# Fitting a helical minibinder to a CHAD domain

A helical surface that mixes oily, aromatic and charged side chains poses a chemical problem. A binder must cover nonpolar groups, find partners for the polar groups it takes out of water, and leave room for both. Here the surface belongs to a CHAD domain-containing protein from Phaeodactylibacter sp., and the binder is a 73-residue minibinder with two helices.

Target sequence: MNATIAHVNKSIWPLTFDQLHRDSQEWLSLAGYWKGEIRFLEKAMRHFLGYALTTSQADEMRNLFNSLMASIKPEIREIEGWVRSFHRHLACVANPQNHQRELKNNTEHRRIYRKIDSFRKRLRTLKHQLFALLAQVMRDEKNAQGSHRGIWAYQQPQLLRRSG

Starting binder: MSRRRRRRRRRRRRLARFFELLRDYDEVSDKVEYAMASGQPGTLRRMIRLAHRLFDEVLDEFEDIEDEDDDDD

Backbone model:
């Protein structure tokens, strides 16, 4: 009964106040975790842009970076705001009074859960795409060092030196 | 010449370690998702801490590789 996300889709009964409160606490922990992941991914992408990337690899890295910064990072901030508001609301109304409030809380919980689940899947997809790209870049770098085919190395410093 | 060979061997070992750390991170990330889905808050919290530690290790190893690549050749 304590499955944070999976139980929402399978239950036909309203979640209890304790379950809603517990889920909101776990969602806050997850938001902190995802914000840490986003910072790590940003740092990794910025560092790897200094590698000898092909034009295709650089374009893909740039697309992943833009998705992270323009879409994923703002979305987790929005979700965190909803979760904090919901968590605070539950803490303030810990003395349940009526069935209408219970249904309203469950409706909000399901709405936030769907946003979290969609976000989680999008972030996971970005991570897997990035890690596959990083593996390719490292294999290509290993082969290029053996051959010293320098034209690609010539282009790398401009990608590293973003106007900053 | 042997100094450049030692540098390249050290870089290859660091790349191998980087990929091992990245694989370990991917496995821990899967465990975070499983703990979340199964409603195990103690396990979730422990896996989050481990994942953050691995983030730092992967980034540190990448920075070490980058520093070697930026040396004068």
């Amino acid at each position: 009964m304590n499955a944070t996300i999976a139980h929402v889709n399978k239950s036909i009964w309203p979640l209890t106040f304790d379950q809603l409160h517990r889920d909101s606490q776990e969602w806050l922990s997850l938001a902190g975790y995802w914000k840490g992941e986003i910072r790590f991914l940003e740092k990794a992408m910025r560092h790897f842009l200094g590698y000898a990337l092909t034009t295709s690899q650089a374009d893909e890295m740039r697309n992943l970076f833009n998705s992270l910064m323009a879409s994923i990072k703002p979305e987790i901030r929005e979700i965190e705001g909803w979760v904090r508001s919901f968590h605070r609301h539950l803490a303030c109304v810990a003395n349940p009074q009526n069935h209408q409030r219970e249904l309203k809380n469950n409706t909000e919980h399901r709405r936030i859960y769907r946003k979290i689940d969609s976000f989680r899947k999008r972030l996971r997809t970005l991570k897997h795409q990035l890690f596959a790209l990083l593996a390719q870049v490292m294999r290509d770098e290993k082969n290029a060092q053996g051959s010293h085919r320098g034209i690609w190395a010539y282009q790398q410093p401009q990608l590293l030196r973003r106007s900053g | 010449m042997s100094r450049r060979r030692r540098r390249r061997r050290r870089r290859r070992r660091r790349l191998a370690r980087f990929f091992e750390l990245l694989r370990d991170y991917d496995e821990v990330s899967d465990k975070v998702e499983y703990a979340m889905a199964s409603g195990q808050p103690g396990t979730l919290r422990r896996m989050i801490r481990l994942a953050h530690r691995l983030f730092d290790e992967v980034l540190d190893e990448f920075e070490d590789i980058e520093d070697e690549d930026d040396d004068d050749d």

All structures and outcomes here are model predictions, untested by experiment. Each design adds binder mutations to the best design so far and is compared with it. At first that is the starting binder, which the model cannot place on the target with confidence.

## Positions along the two binder helices

Design 1. What follows from Y25K/L59Y, which puts a positive charge in helix 1 and an aromatic ring in helix 2?

Result: The design ranks worse. Its placement is as uncertain as the starting binder's, so no contact explains the drop, and the two mutations cannot be judged separately.

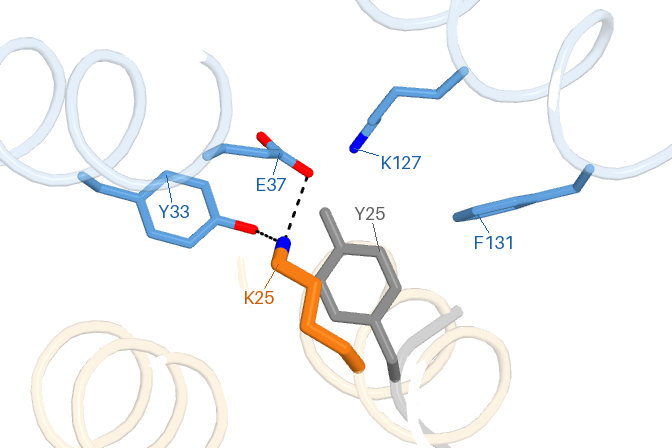
Y25K, with the old side chain in gray, the new one in orange, and target Y33, E37, K127 and F131 in blue. The close-ups each come from a single predicted structure, whose polar contacts are dashed; the text follows the consensus of the predictions, so the two can differ.

Design 2. Does adding a hydroxyl in helix 2, with F62Y, make a difference?

Result: The ranking stays about level. Tyrosine keeps the aromatic ring, but the binding geometry remains unresolved, and the starting binder is retained.

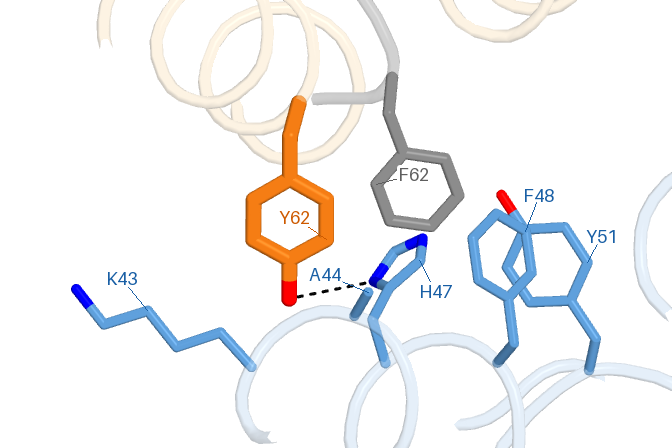
F62Y with target K43, A44, H47, F48 and Y51.

Design 3. How does Y25K fare alone?

Result: It ranks worse, so this mutation is unfavorable even without L59Y. A flexible, charged chain may be a poor substitute for the ring, though there is no reliable pose to show why.

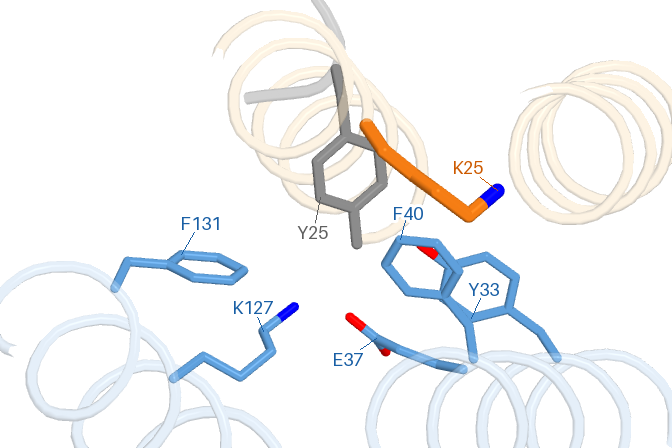
Y25K with target Y33, E37, F40, K127 and F131.

Design 4. What if R8Q/L22N places two neutral amides in helix 1?

Result: This pair ranks worse, again without a settled position on the target. Asparagine is more polar than leucine and less suited to a helix, which could matter, but R8Q may also contribute.

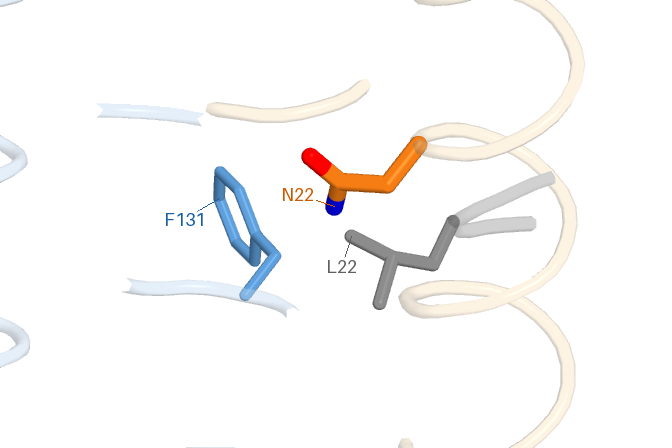
L22N with target F131.

Design 5. How does V32H, exchanging a small nonpolar side chain in helix 1 for a polar ring, compare?

Result: It also ranks worse. The binder's placement is still doubtful, so contacts offer no explanation.

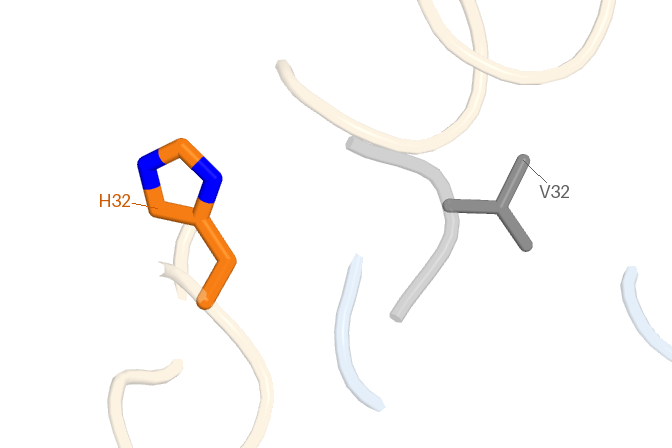
V32H, with the old binder laid onto the new pose and no target residue near enough to draw.

Design 6. What happens when E33S shortens the next side chain and removes its charge?

Result: The design ranks far better and becomes the best so far. The model now gives a confident pose, in which binder S33 hydrogen-bonds to target R120 and rests against it. Glutamate might seem the natural partner for arginine, but a short polar group probably fits this spot more easily. E33S is carried forward.

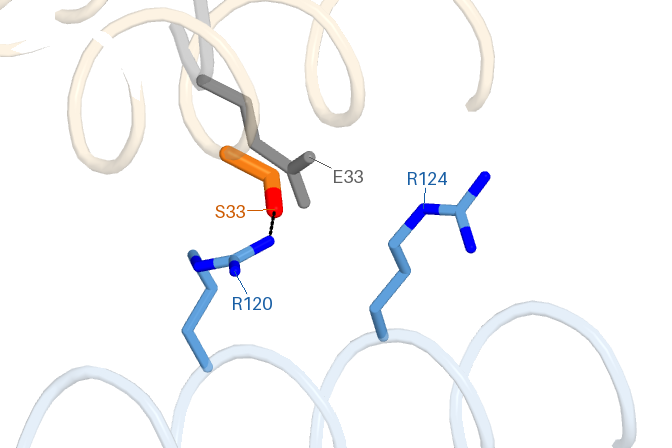
E33S with target R120 and R124.

## Helix 2 and the far end of helix 1

Design 7. What is the effect of trimming a helix 2 ring to a methyl group with F55A?

Result: The design ranks far worse. Binder F55 lay against target G36, E37 and F40, and with alanine the pose becomes uncertain again. Glycine has no side chain, so the ring probably fills the space over G36 while meeting F40, which alanine is too short to do.

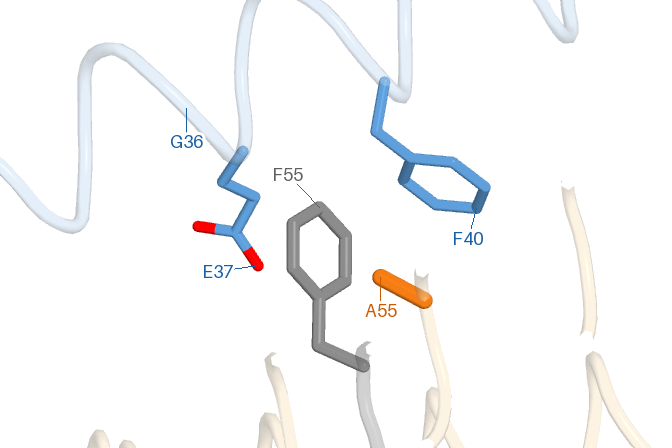
F55A with target G36, E37 and F40.

Design 8. How does S33Y/D69W, adding a large aromatic to each helix, turn out?

Result: The pair ranks far worse. The new tyrosine touches target R120 without serine's hydrogen bond. Binder D69 hydrogen-bonded to target H47 and Y51, whereas tryptophan only leans on Y51. Binder Y34 also loses its hydrogen bond to target R124, although binder F19 reaches target A135. Trading polar bonds for bulk may be the cost, but neither mutation is isolated.

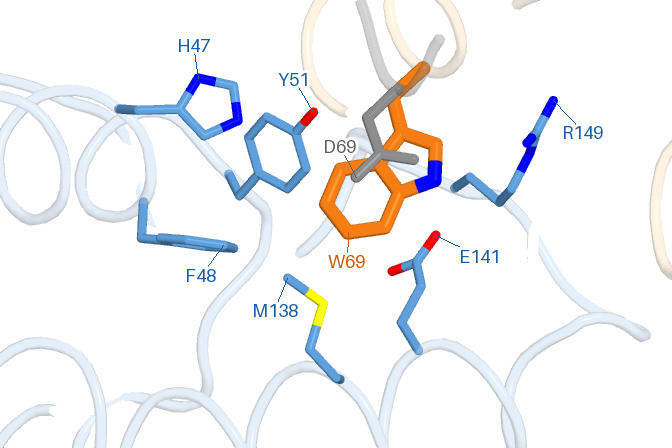
D69W, with the old binder laid onto the new pose, beside target H47, F48, Y51, M138, E141 and R149.

Design 9. What does L59A, one helical turn beyond binder F55, do?

Result: It ranks worse. Leucine touched target F40, while alanine has no lasting target contact. Binder L15 and L44 also let go of target Y51 and L30, respectively. A new salt bridge from binder E66 to target K43 apparently cannot make up for the lost nonpolar packing.

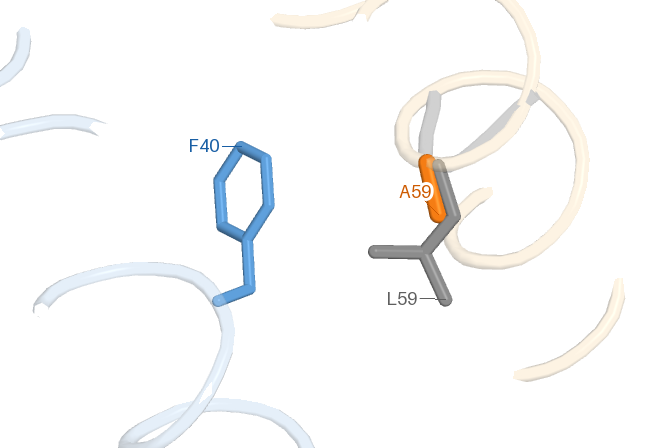
L59A with target F40.

## The target-facing side of helix 1

Design 10. What comes of placing two phenylalanines in helix 1 with D26F/M36F?

Result: This design ranks better and is the new best so far. Binder D26 hydrogen-bonded to target H128 and touched F131; phenylalanine gives up that bond and lies against K127 and F131. Binder F36 keeps methionine's contacts with target L30, Y113, I116, D117 and R120, and adds W27.

Binder F19 and R23 also gain packing around target F131, while binder L15 leaves target F48 and binder S33 sits less snugly against target R120. The rings plausibly cover these aromatic and aliphatic surfaces more fully, though their separate contributions are unknown. Both mutations are carried forward.

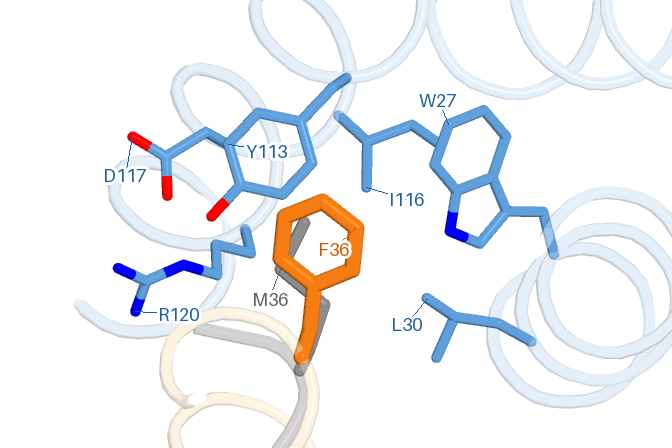
M36F with target W27, L30, Y113, I116, D117 and R120.

Design 11. With those rings in place, how does a negative charge introduced by Y25E fare?

Result: It ranks far worse. Binder Y25 hydrogen-bonded to target Y33 and E37. Glutamate keeps the Y33 bond and touches F40, but brings its charge close to the like charge of E37. The pose shifts, and binder F18, F36 and I48 lose target F40, L30 and Y33, respectively, despite new contacts elsewhere. Repulsion probably contributes. Since lysine also ranked worse in the starting binder, the neutral ring and its hydroxyl seem valuable in themselves.

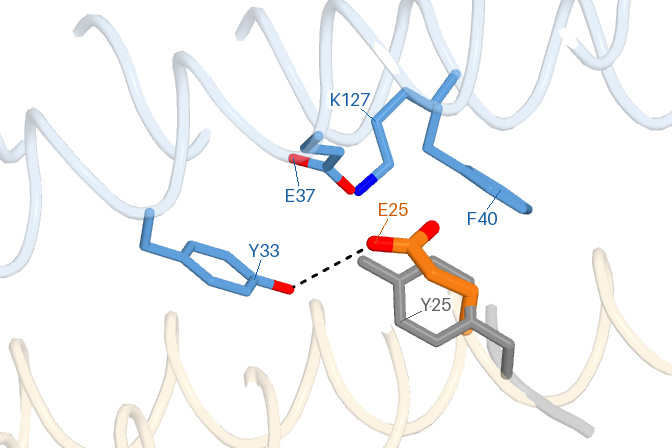
Y25E with target Y33, E37, F40 and K127.

Design 12. What if F19A/F55Q replaces one phenylalanine in each helix?

Result: The combination ranks worse. Binder F19 spanned target F131, L134, A135 and M138, but alanine reaches only L134 and M138. Glutamine at binder position 55 keeps target F40 and loses G36 and E37. The binder shifts, rearranging other contacts. Reduced coverage of both patches is a likely cause, with each mutation's share unknown.

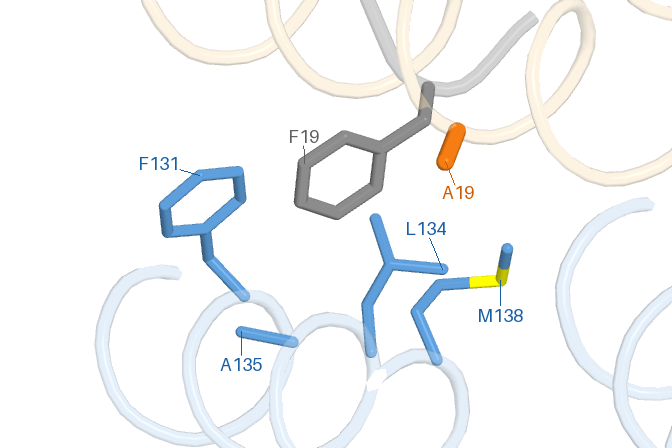
F19A with target F131, L134, A135 and M138.

## Around the edges of the interface

Design 13. How does Y34D, swapping a ring for a short acid in helix 1, compare?

Result: It ranks about the same and is not adopted. Tyrosine's hydrogen bond to target R124 becomes a salt bridge, while binder R12 loses touch with target Q145. Either polar partner appears adequate for R124, perhaps because water weakens the advantage of a charge pair.

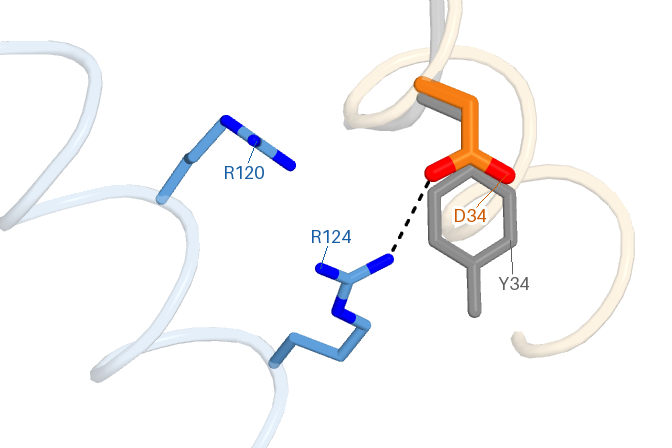
Y34D with target R120 and R124.

Design 14. What does D69Q do near the end of helix 2?

Result: The ranking barely moves. Glutamine touches target H47 but lacks aspartate's hydrogen bonds to H47 and Y51. Binder I65 takes over from E66 in touching target H47, and binder L15 regains target F48. The hydrogen bonds look dispensable, or the new packing offsets their loss. D69 stays.

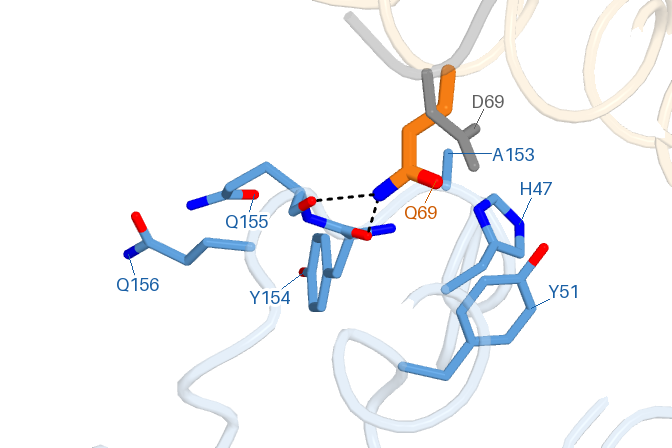
D69Q with target H47, Y51, A153, Y154, Q155 and Q156.

Design 15. What is the effect of R12A, early in helix 1?

Result: The design holds roughly the same rank and is set aside. Arginine rested on target Q145, whereas alanine finds no consistent partner. Binder R5 also comes near the like charge of target R149. Neither change seems to carry much weight at this edge.

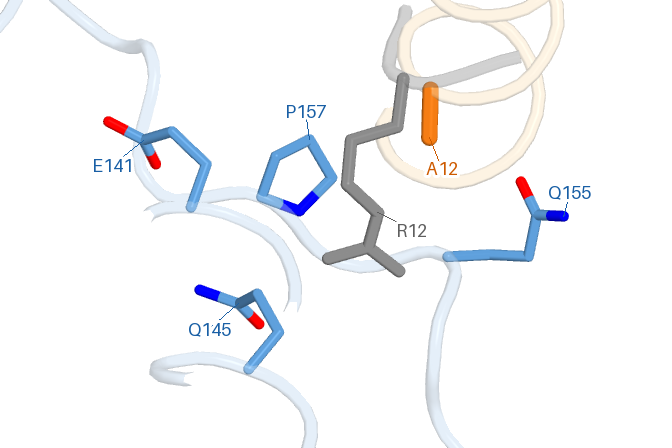
R12A with target E141, Q145, Q155 and P157.

Design 16. What happens when D30N/R45N neutralizes one charge in each helix?

Result: It ranks neither clearly better nor worse, so neither mutation is kept. Binder N30 still touches target R124 but loses aspartate's salt bridge. Binder R45 only grazed target E26 and S29, while asparagine settles against E26. The salt bridge may be worth little, although the mutations could offset each other.

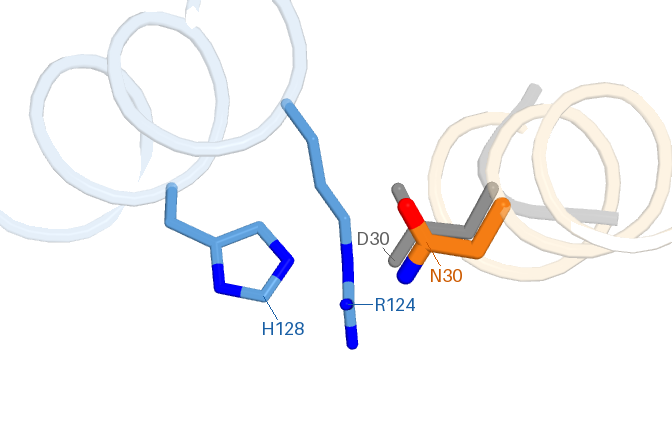
D30N with target R124 and H128.

Design 17. How does an aromatic ring near the start of helix 1, from R8Y, fare?

Result: The ranking is essentially unchanged, and R8 stays. Arginine had no persistent target contact, and tyrosine merely brushes target I151 and A153. Binder E66 gains a salt bridge to target K43 and binder D69 touches target Y154, without evident benefit. The ring probably buries too little surface to matter.

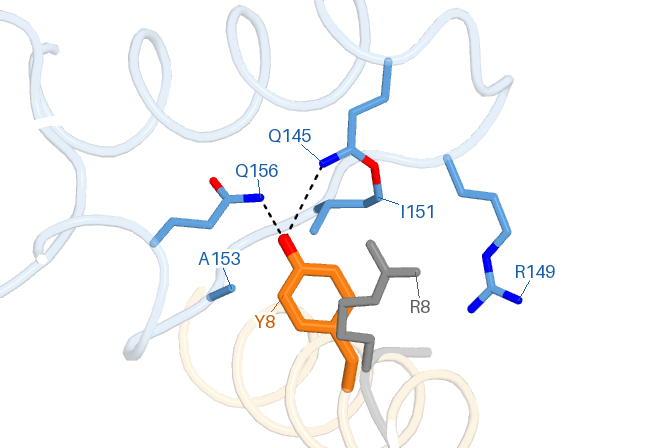
R8Y with target Q145, R149, I151, A153 and Q156.

Design 18. What does adding a hydroxyl further along helix 1, with F18Y, do?

Result: It ranks worse. Binder F18 lay against target F40 and F48; tyrosine leaves F40 and meets H47, F48 and Y51 in a shifted pose. Binder R11 gains hydrogen bonds to the target backbone at Y51 and A52, but binder L22 trades target F131 for F48, and binder D30 loses packing on target R124. The hydroxyl may be ill suited to the nonpolar spot that phenylalanine filled.

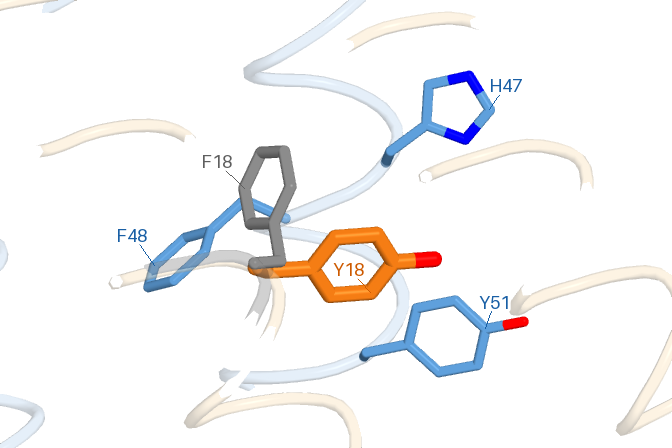
F18Y, with the old binder laid onto the new pose, beside target H47, F48 and Y51.

## The whole interface

The best design overall is design 10, carrying D26F/E33S/M36F. It ranks far better than the starting binder and has a confidently predicted interface.

Final binder: MSRRRRRRRRRRRRLARFFELLRDYFEVSDKVSYAFASGQPGTLRRMIRLAHRLFDEVLDEFEDIEDEDDDDD

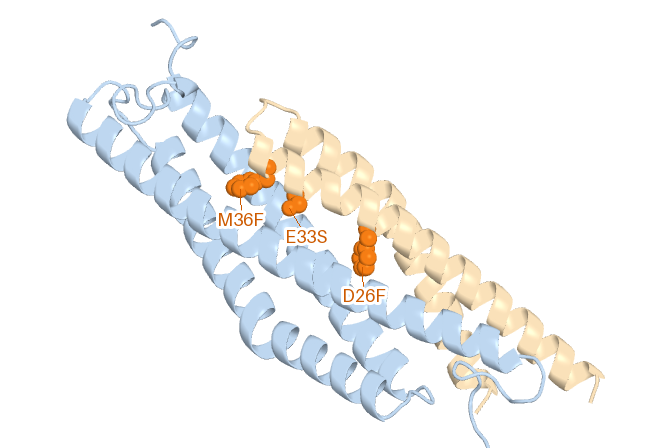
The final complex, with the target in pale blue, the binder in pale orange, and side chains that differ from the start as orange spheres.

The predictions favor nonpolar coverage around target F40, especially from binder F18, F55 and L59. Binder L22, V58 and F62 also touch that ring. Phenylalanines at binder positions 19 and 26 cover the patch around target F131, and one at position 36 meets target W27, L30 and Y113, although these were changed only in paired mutations.

Among polar groups, the predictions favor a small serine at binder position 33, facing target R120, and a neutral tyrosine at position 25, bonding to target Y33 and E37. Binder positions 8, 12, 34 and 69, and the pair 30 and 45, tolerate some changes, and added salt bridges bring no clear predicted gain.

The changes to avoid, on these predictions, are shrinking binder F55 or L59, adding a hydroxyl to F18, placing either charge at position 25, keeping glutamate at position 33, and introducing bulky aromatics at positions 33 and 69 together.